Scientist: How does a small protein cover exposed hydrophobic side chains when charged residues sit right beside them? That is the problem at this site on the hydrogenase maturation protease from Anaerocolumna.

The target sequence is: MLKLIAMGNVLMKDDGIGIFIAKAMEEELKVKGVEVIYGETDFGYCISKVNDFDTVIILDAASYGKSPGEISMIPLNQYTSEYSGYTQHSYNLLDILKLYYPNLEGDILAVEVKEITFGFGLTQELQKKKKDIIKEVQHYLDLLQEERRAQVERK

The starting minibinder, 65 residues long, is: QDIDLDEEEFEFLQKMIDEGKIHDEDVLDMEIFLEKLEELRKTLEDEKEKKIADRLIKRMREKLA

Folding the sequences together gives this model.
């Protein structure tokens, strides 16, 4: 199964970027057969929605020092302590998921943010970039699904 | 558009989400959020929470005007 987990707190401004993007893409993802999981900051809920051998995409906020809206793609098997201080939620979620589901594969899509402070709604900078972020996520998912379909057909 | 929250407003809204009275998805659209917050306000009994909700509702109405 292909599952997209949207992380973040919508009351912390840009920290909600994963949830905003997932909601904007929700109908499209349903048509593509991608299950959307609104994990927010609830790791227990995320664990309950995932199965072993799922392919999981974690959509999260990050502070790598890049331009706001820029996406870093980090394979789950390459996510190490070097990355853990820069994503908002993914390190803790991934640690727990790997304990329950050691065969879990996928990627973290980490969206660079402008501001994580008390508030709701995206900053103007991320709001302006929202369509571009969606296009990059669409492109990533299209490539991923092409590879998965090709693998299934060869079996 | 974004709306700043002070610490009291953040704690109030976080509590309402934790209790299931507001859902994270409702916060993403300001018109939906205002509607949900106005309904929630009718059920509040604590005077401090009433003041916080009234303040938030006023600011959201001004942003949508």
């Amino acid at each position: 199964m292909l599952k997209l987990i949207a992380m973040g707190n919508v009351l912390m401004k840009d920290d909600g970027i994963g949830i905003f993007i997932a909601k904007a893409m929700e109908e499209e993802l349903k048509v593509k057969g991608v299950e959307v999981i609104y994990g927010e900051t609830d790791f227990g809920y995320c664990i309950s929605k995932v199965n072993d051998f799922d392919t999981v995409i974690i959509l999260d906020a990050a502070s790598y020092g890049k331009s706001p809206g820029e996406i870093s793609m980090i394979p789950l098997n390459q996510y190490t302590s070097e990355y853990s201080g820069y994503t908002q939620h993914s390190y803790n979620l991934l640690d727990i998921l790997k304990l329950y589901y050691p065969n879990l594969e996928g990627d973290i899509l980490a969206v660079e943010v402008k501001e994580i402070t008390f508030g709701f709604g995206l900053t103007q900078e991320l709001q302006k970039k929202k369509k571009d972020i969606i296009k990059e996520v669409q492109h990533y998912l299209d490539l991923l699904q092409e590879e998965r379909r090709a693998q299934v057909e060869r079996k | 558009q974004d709306i700043d929250l002070d610490e009291e407003e953040f704690e109030f809204l976080q509590k309402m989400i934790d209790e299931g009275k507001i859902h994270d998805e409702d916060v993403l659209d300001m018109e939906i959020f205002l509607e949900k917050l106005e309904e929630l306000r009718k059920t509040l009994e604590d005077e401090k929470e009433k003041k916080i909700a009234d303040r938030l509702i006023k600011r959201m109405r001004e942003k949508l005007a």

Colleague: Every structure and binding outcome we discuss is computed, not measured. In the starting model, the binder's opening loop forms backbone hydrogen bonds with target F118 and F120. Its first helix lies against target L11, its second reaches V10 and a target helix, and its third and fourth meet F120.

Scientist: Does M30R in the binder compromise recognition of the target?

Colleague: No, predicted recognition is about the same. M30, in the third helix, rests against target F120, and arginine keeps that contact, perhaps through the hydrocarbon part of its side chain. Binder V27 also gains contact with target L11, but the starting design remains the running best.

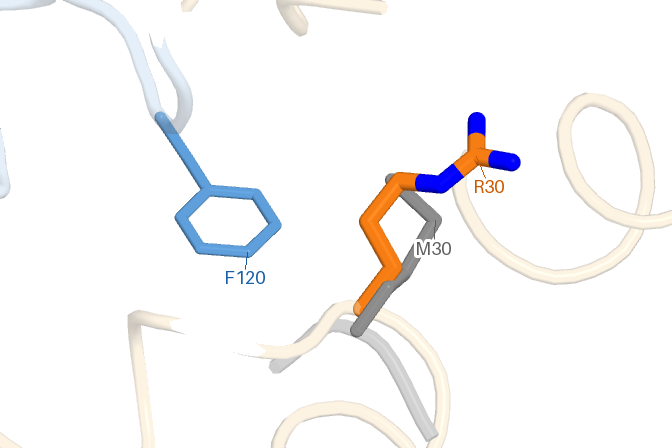
M30R beside target F120, with the old side chain gray, the new one orange and the target blue. Here and below, any dashes link polar atoms that lie close in one sampled model; some don't hold up in repeat predictions, and the text doesn't count them.

Scientist: Does the D2S/I3V mutant bind more tightly than the running best does?

Colleague: Yes, it is predicted to bind more tightly, and it becomes the running best. In the opening loop, serine loses D2's salt bridge to target K13 but still touches K13 and G121. Valine keeps I3's packing and backbone hydrogen bond with target F120. Binder D4 already pairs with K13, so a second acid may be dispensable, but the contacts don't explain the gain or show which edit supplies it.

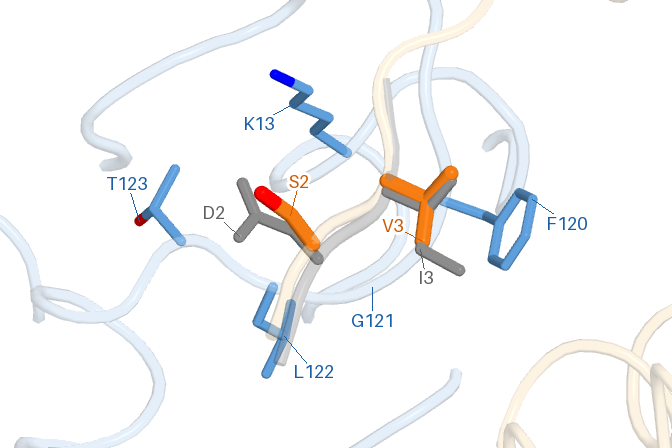
D2S/I3V with target K13, F120, G121, L122 and T123.

Scientist: Any binding penalty from K36R?

Colleague: None is predicted, and no bonus either. Neither lysine nor arginine makes lasting contact with the target from this third-helix position, and the charge is unchanged. K36 stays.

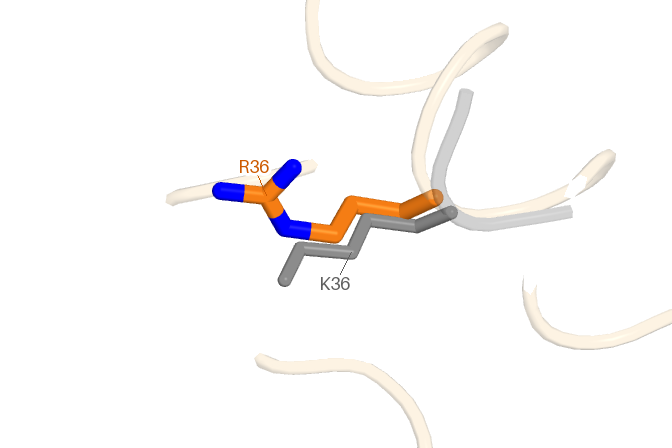
K36R, with no target residue near enough to draw.

Scientist: Does D24T compromise recognition?

Colleague: No, predicted recognition improves. D24, in the second helix, lies against target V10 and E40, putting two negative charges close together. Threonine still touches both residues and forms a hydrogen bond with E40, so the likely benefit is that a repulsion gives way to an attraction. The running best now carries D2S/I3V/D24T.

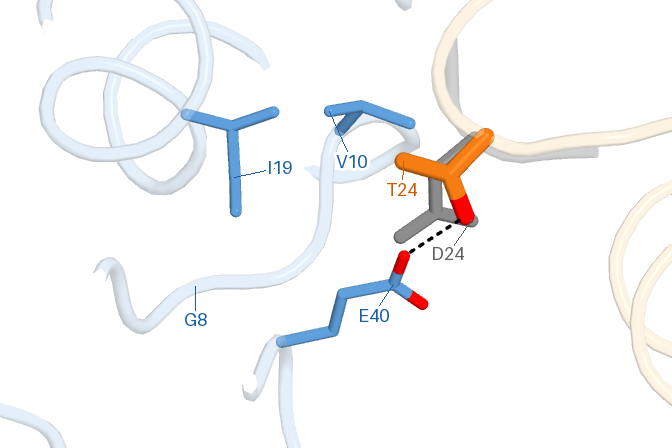
D24T among target G8, V10, I19 and E40.

Scientist: Does Q1G/F33L bind more tightly than that?

Colleague: No, about as tightly in the prediction, so neither edit is kept. The binder's first residue only grazes the target either way, and leucine in the third helix takes over F33's contact with target F120. Binder L13 gains contact with F120, and binder V27 with target L11, to no evident advantage.

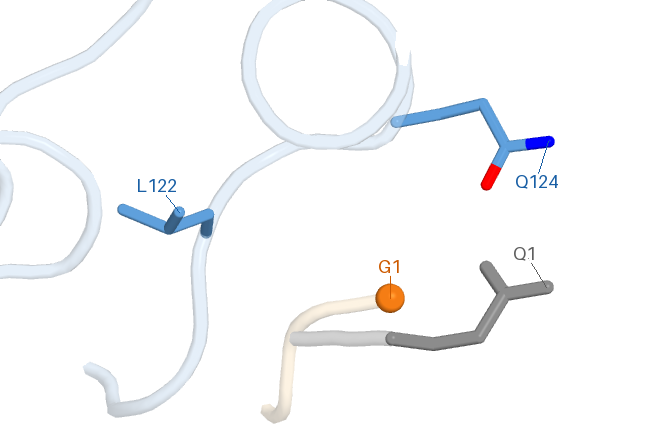
Q1G near target L122 and Q124.

Scientist: Any penalty from E35K/M60I?

Colleague: None is expected, nor any bonus. Position 35, in the third helix, has no stable target contact with either charge. In the fourth helix, isoleucine meets target F120 as methionine does, apparently a fair exchange of hydrophobic side chains. The running best is unchanged.

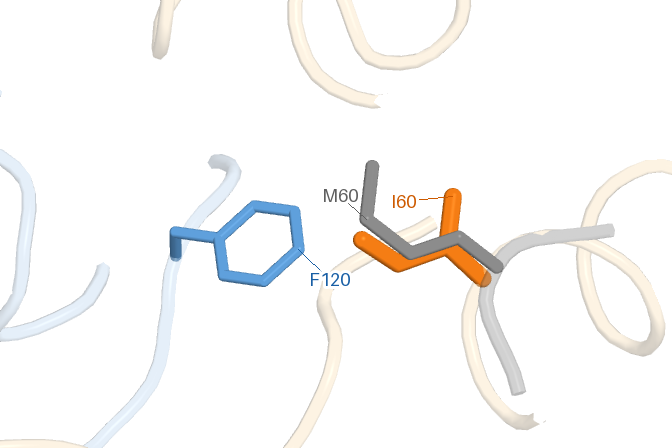
M60I beside target F120.

Scientist: Does L13Q/L28F compromise recognition of the target?

Colleague: Yes, predicted recognition is severely compromised, and both edits are dropped. Glutamine in the first helix still touches target L11, but it sets a polar amide where leucine offers hydrocarbon. In the second helix, L28 fits against target V10, I19, F20 and K23, whereas the bulkier phenylalanine loses V10. Either edit could be costly, and this mutant can't separate them.

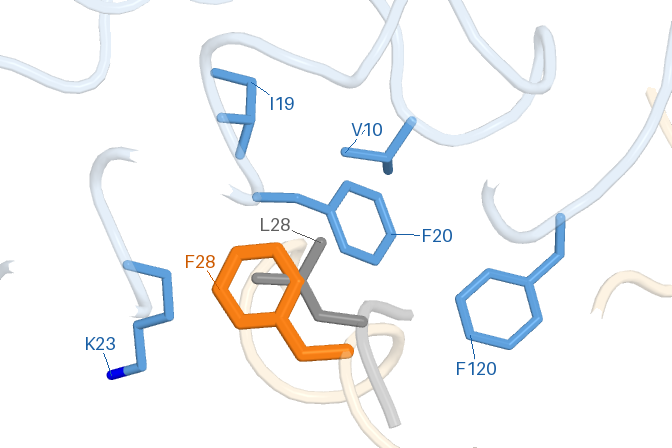
L28F with target V10, I19, F20, K23 and F120.

Scientist: Does the Q1M/L13Q mutant bind more tightly than the running best?

Colleague: No, it is predicted to bind far less tightly and is set aside. Methionine, like Q1, only brushes the target loop around G121 and L122, while Q13 again lies against target L11. With L13Q common to two large losses and position 1 so peripheral, I infer that L11 needs a hydrophobic partner here, although L13Q is not isolated. A contact can persist while its chemistry worsens.

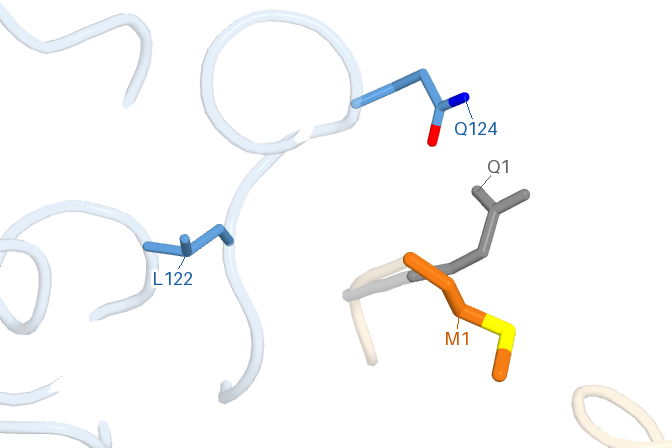
Q1M near target L122 and Q124.

Scientist: Any binding penalty from S2R/V3T?

Colleague: Yes, a predicted penalty, so S2 and V3 stay. Arginine loses serine's contacts with target K13 and G121, possibly because K13 repels it. Threonine preserves valine's interactions with target F120 and adds a hydrogen bond to its backbone, but binder V27 loses touch with F120. Whichever edit is responsible, the extra hydrogen bond doesn't rescue the pair.

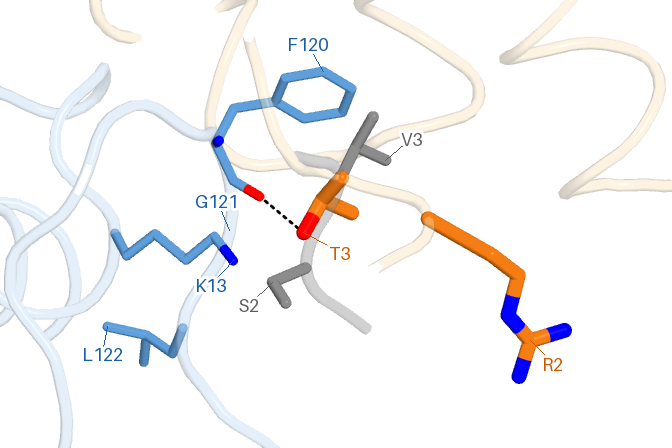
S2R/V3T with target K13, F120, G121 and L122.

Scientist: Is recognition compromised by E7R?

Colleague: No, it is essentially unaffected in the model. Both side chains lie against target F118 from the first helix, which suggests that this contact depends more on their carbon stems than on their charge. E7 is retained.

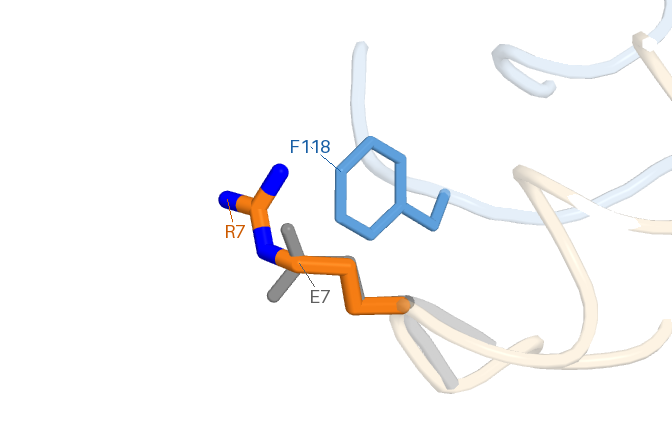
E7R beside target F118.

Scientist: Does F33L alone bind more tightly than the running best?

Colleague: No, computed binding is about as tight, and F33 stays. Leucine again maintains the contact with target F120. Binder M30 loses its contact with that ring while binder L13 gains one, and binder V27 reaches target L11. The hydrophobic side chains around F120 seem able to redistribute the work.

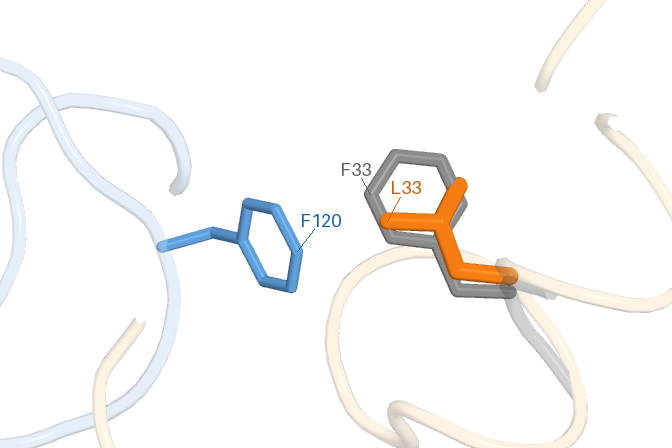
F33L beside target F120.

Scientist: Is there a penalty for L28A?

Colleague: Yes, predicted binding is weaker, so L28 remains. Alanine still touches target I19, F20 and K23 but no longer reaches V10. Binder T24 also loses V10, along with its hydrogen bond to target E40. Binder E25 gains contact with target Y38, and binder D4 is no longer near the like charge of target E115, but these don't compensate. Leucine's reach may help seat the whole second helix.

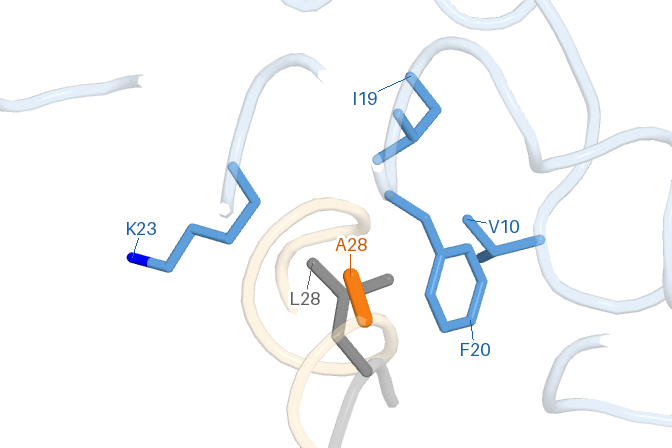
L28A with target V10, I19, F20 and K23.

Scientist: Does Q14G/L28K compromise recognition?

Colleague: Yes, the predicted loss is large, and neither edit carries forward. In the running best, Q14 hydrogen-bonds to target N9 and leans on L11. Glycine loses that bond, scarcely reaches L11 and may loosen the first helix. Lysine at 28 retains only target F20 among leucine's partners, plausibly because a charge suits this mostly hydrophobic patch poorly, especially beside target K23. The blame can't be divided between them.

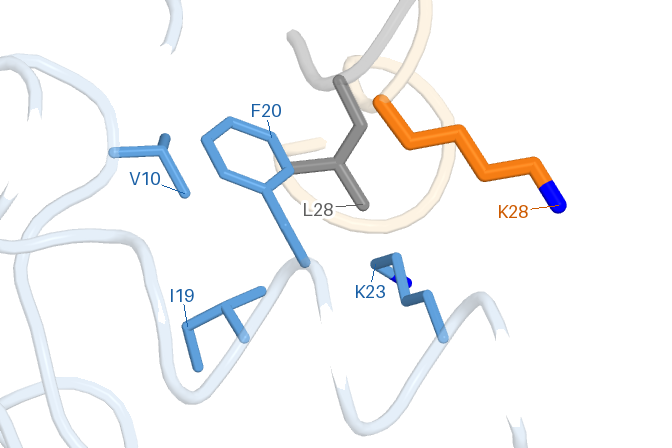
L28K with target V10, I19, F20 and K23.

Scientist: Does Q1G by itself give tighter binding than the running best?

Colleague: No, modelled binding is much the same. Glutamine and glycine both skim target F120, G121 and L122, with glycine also brushing Q124. This terminal side chain appears to contribute little, and Q1 stays.

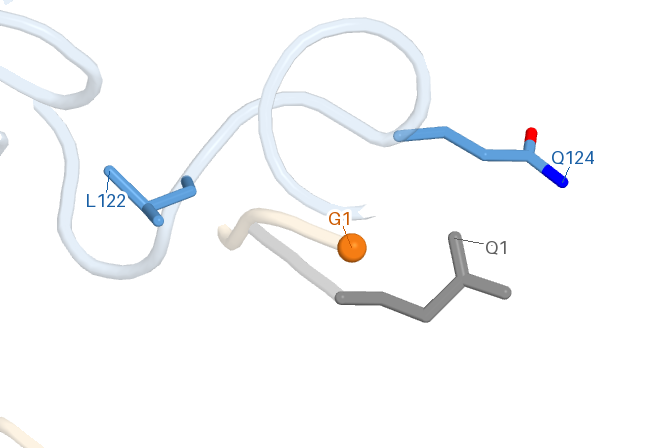
Q1G near target L122 and Q124.

Scientist: Any binding penalty from I17F/M30F?

Colleague: Yes, a penalty is predicted, and the running best stands. I17, in the first helix, contacts target L11, whereas phenylalanine there finds no steady partner. At 30, methionine's contact with target F120 dwindles to a graze, and binder Q14 loses L11 too. The rigid rings may fit poorly despite being hydrophobic, though I can't assign the loss to either one.

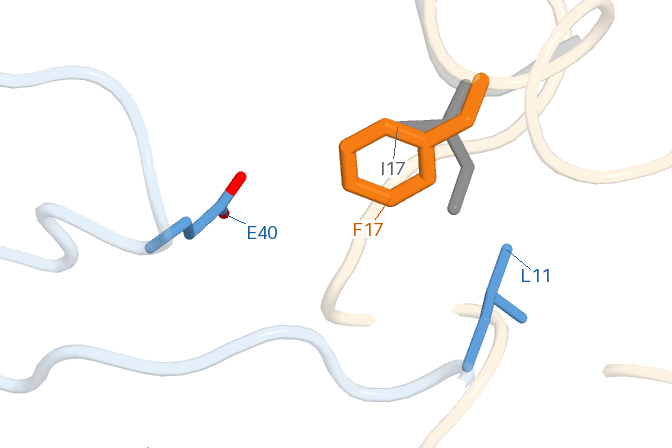
I17F with target L11 and E40.

Scientist: Does H23S compromise recognition of the target?

Colleague: No, predicted recognition is about the same, so H23 is kept. Neither side chain engages the target consistently from this binder loop. Nearby, binder E25 gains contact with target K23, and binder V27 with target L11, without a clear benefit.

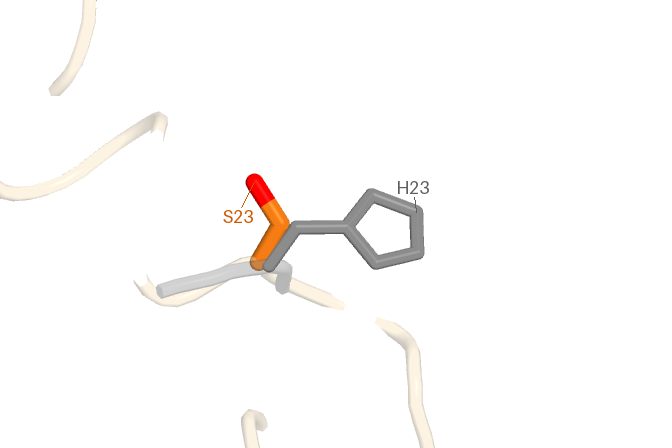
H23S, with no target residue close enough to show.

Scientist: Which design is best overall, then?

Colleague: The D2S/I3V/D24T mutant. It is predicted to bind far better than the starting design, and its interface is modelled with confidence.

Its sequence is: QSVDLDEEEFEFLQKMIDEGKIHTEDVLDMEIFLEKLEELRKTLEDEKEKKIADRLIKRMREKLA

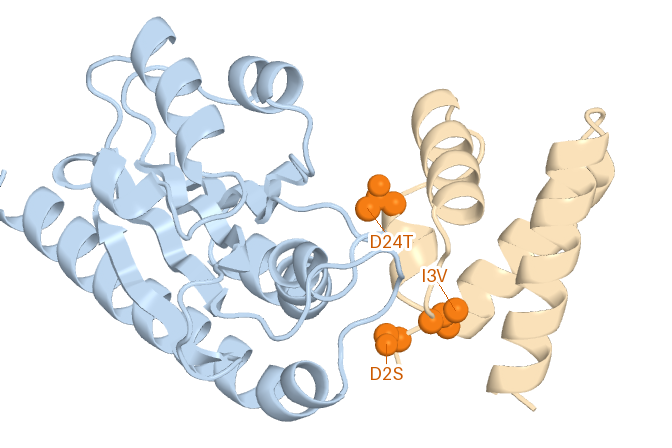
The final complex, with the target pale blue, the binder pale orange and the side chains changed by D2S/I3V/D24T as orange spheres.

Scientist: What does this target want from a binder?

Colleague: The predictions favor well-fitted hydrophobic side chains with compatible polar groups beside them. Binder L28 spans target V10, I19, F20 and K23, while binder F10, L13 and I17 cover target L11, and binder Q14 bonds to target N9. In the opening loop, V3 and L5 make backbone hydrogen bonds to target F120 and F118. Binder positions 30, 33 and 60 also surround F120, and they tolerate some exchanges that preserve that contact.

At 24, the predictions favor a neutral hydrogen-bonding side chain, threonine, over an acid facing target E40. They also favor serine and valine together at 2 and 3, while the edits at 7, 23, 35 and 36, and glycine at 1, appear to matter little. They argue against shrinking L28 to alanine. Less certainly, because these edits come in pairs, they also argue against a polar residue at 13, glycine at 14, lysine or phenylalanine at 28, phenylalanines at 17 and 30, and arginine at 2 with threonine at 3.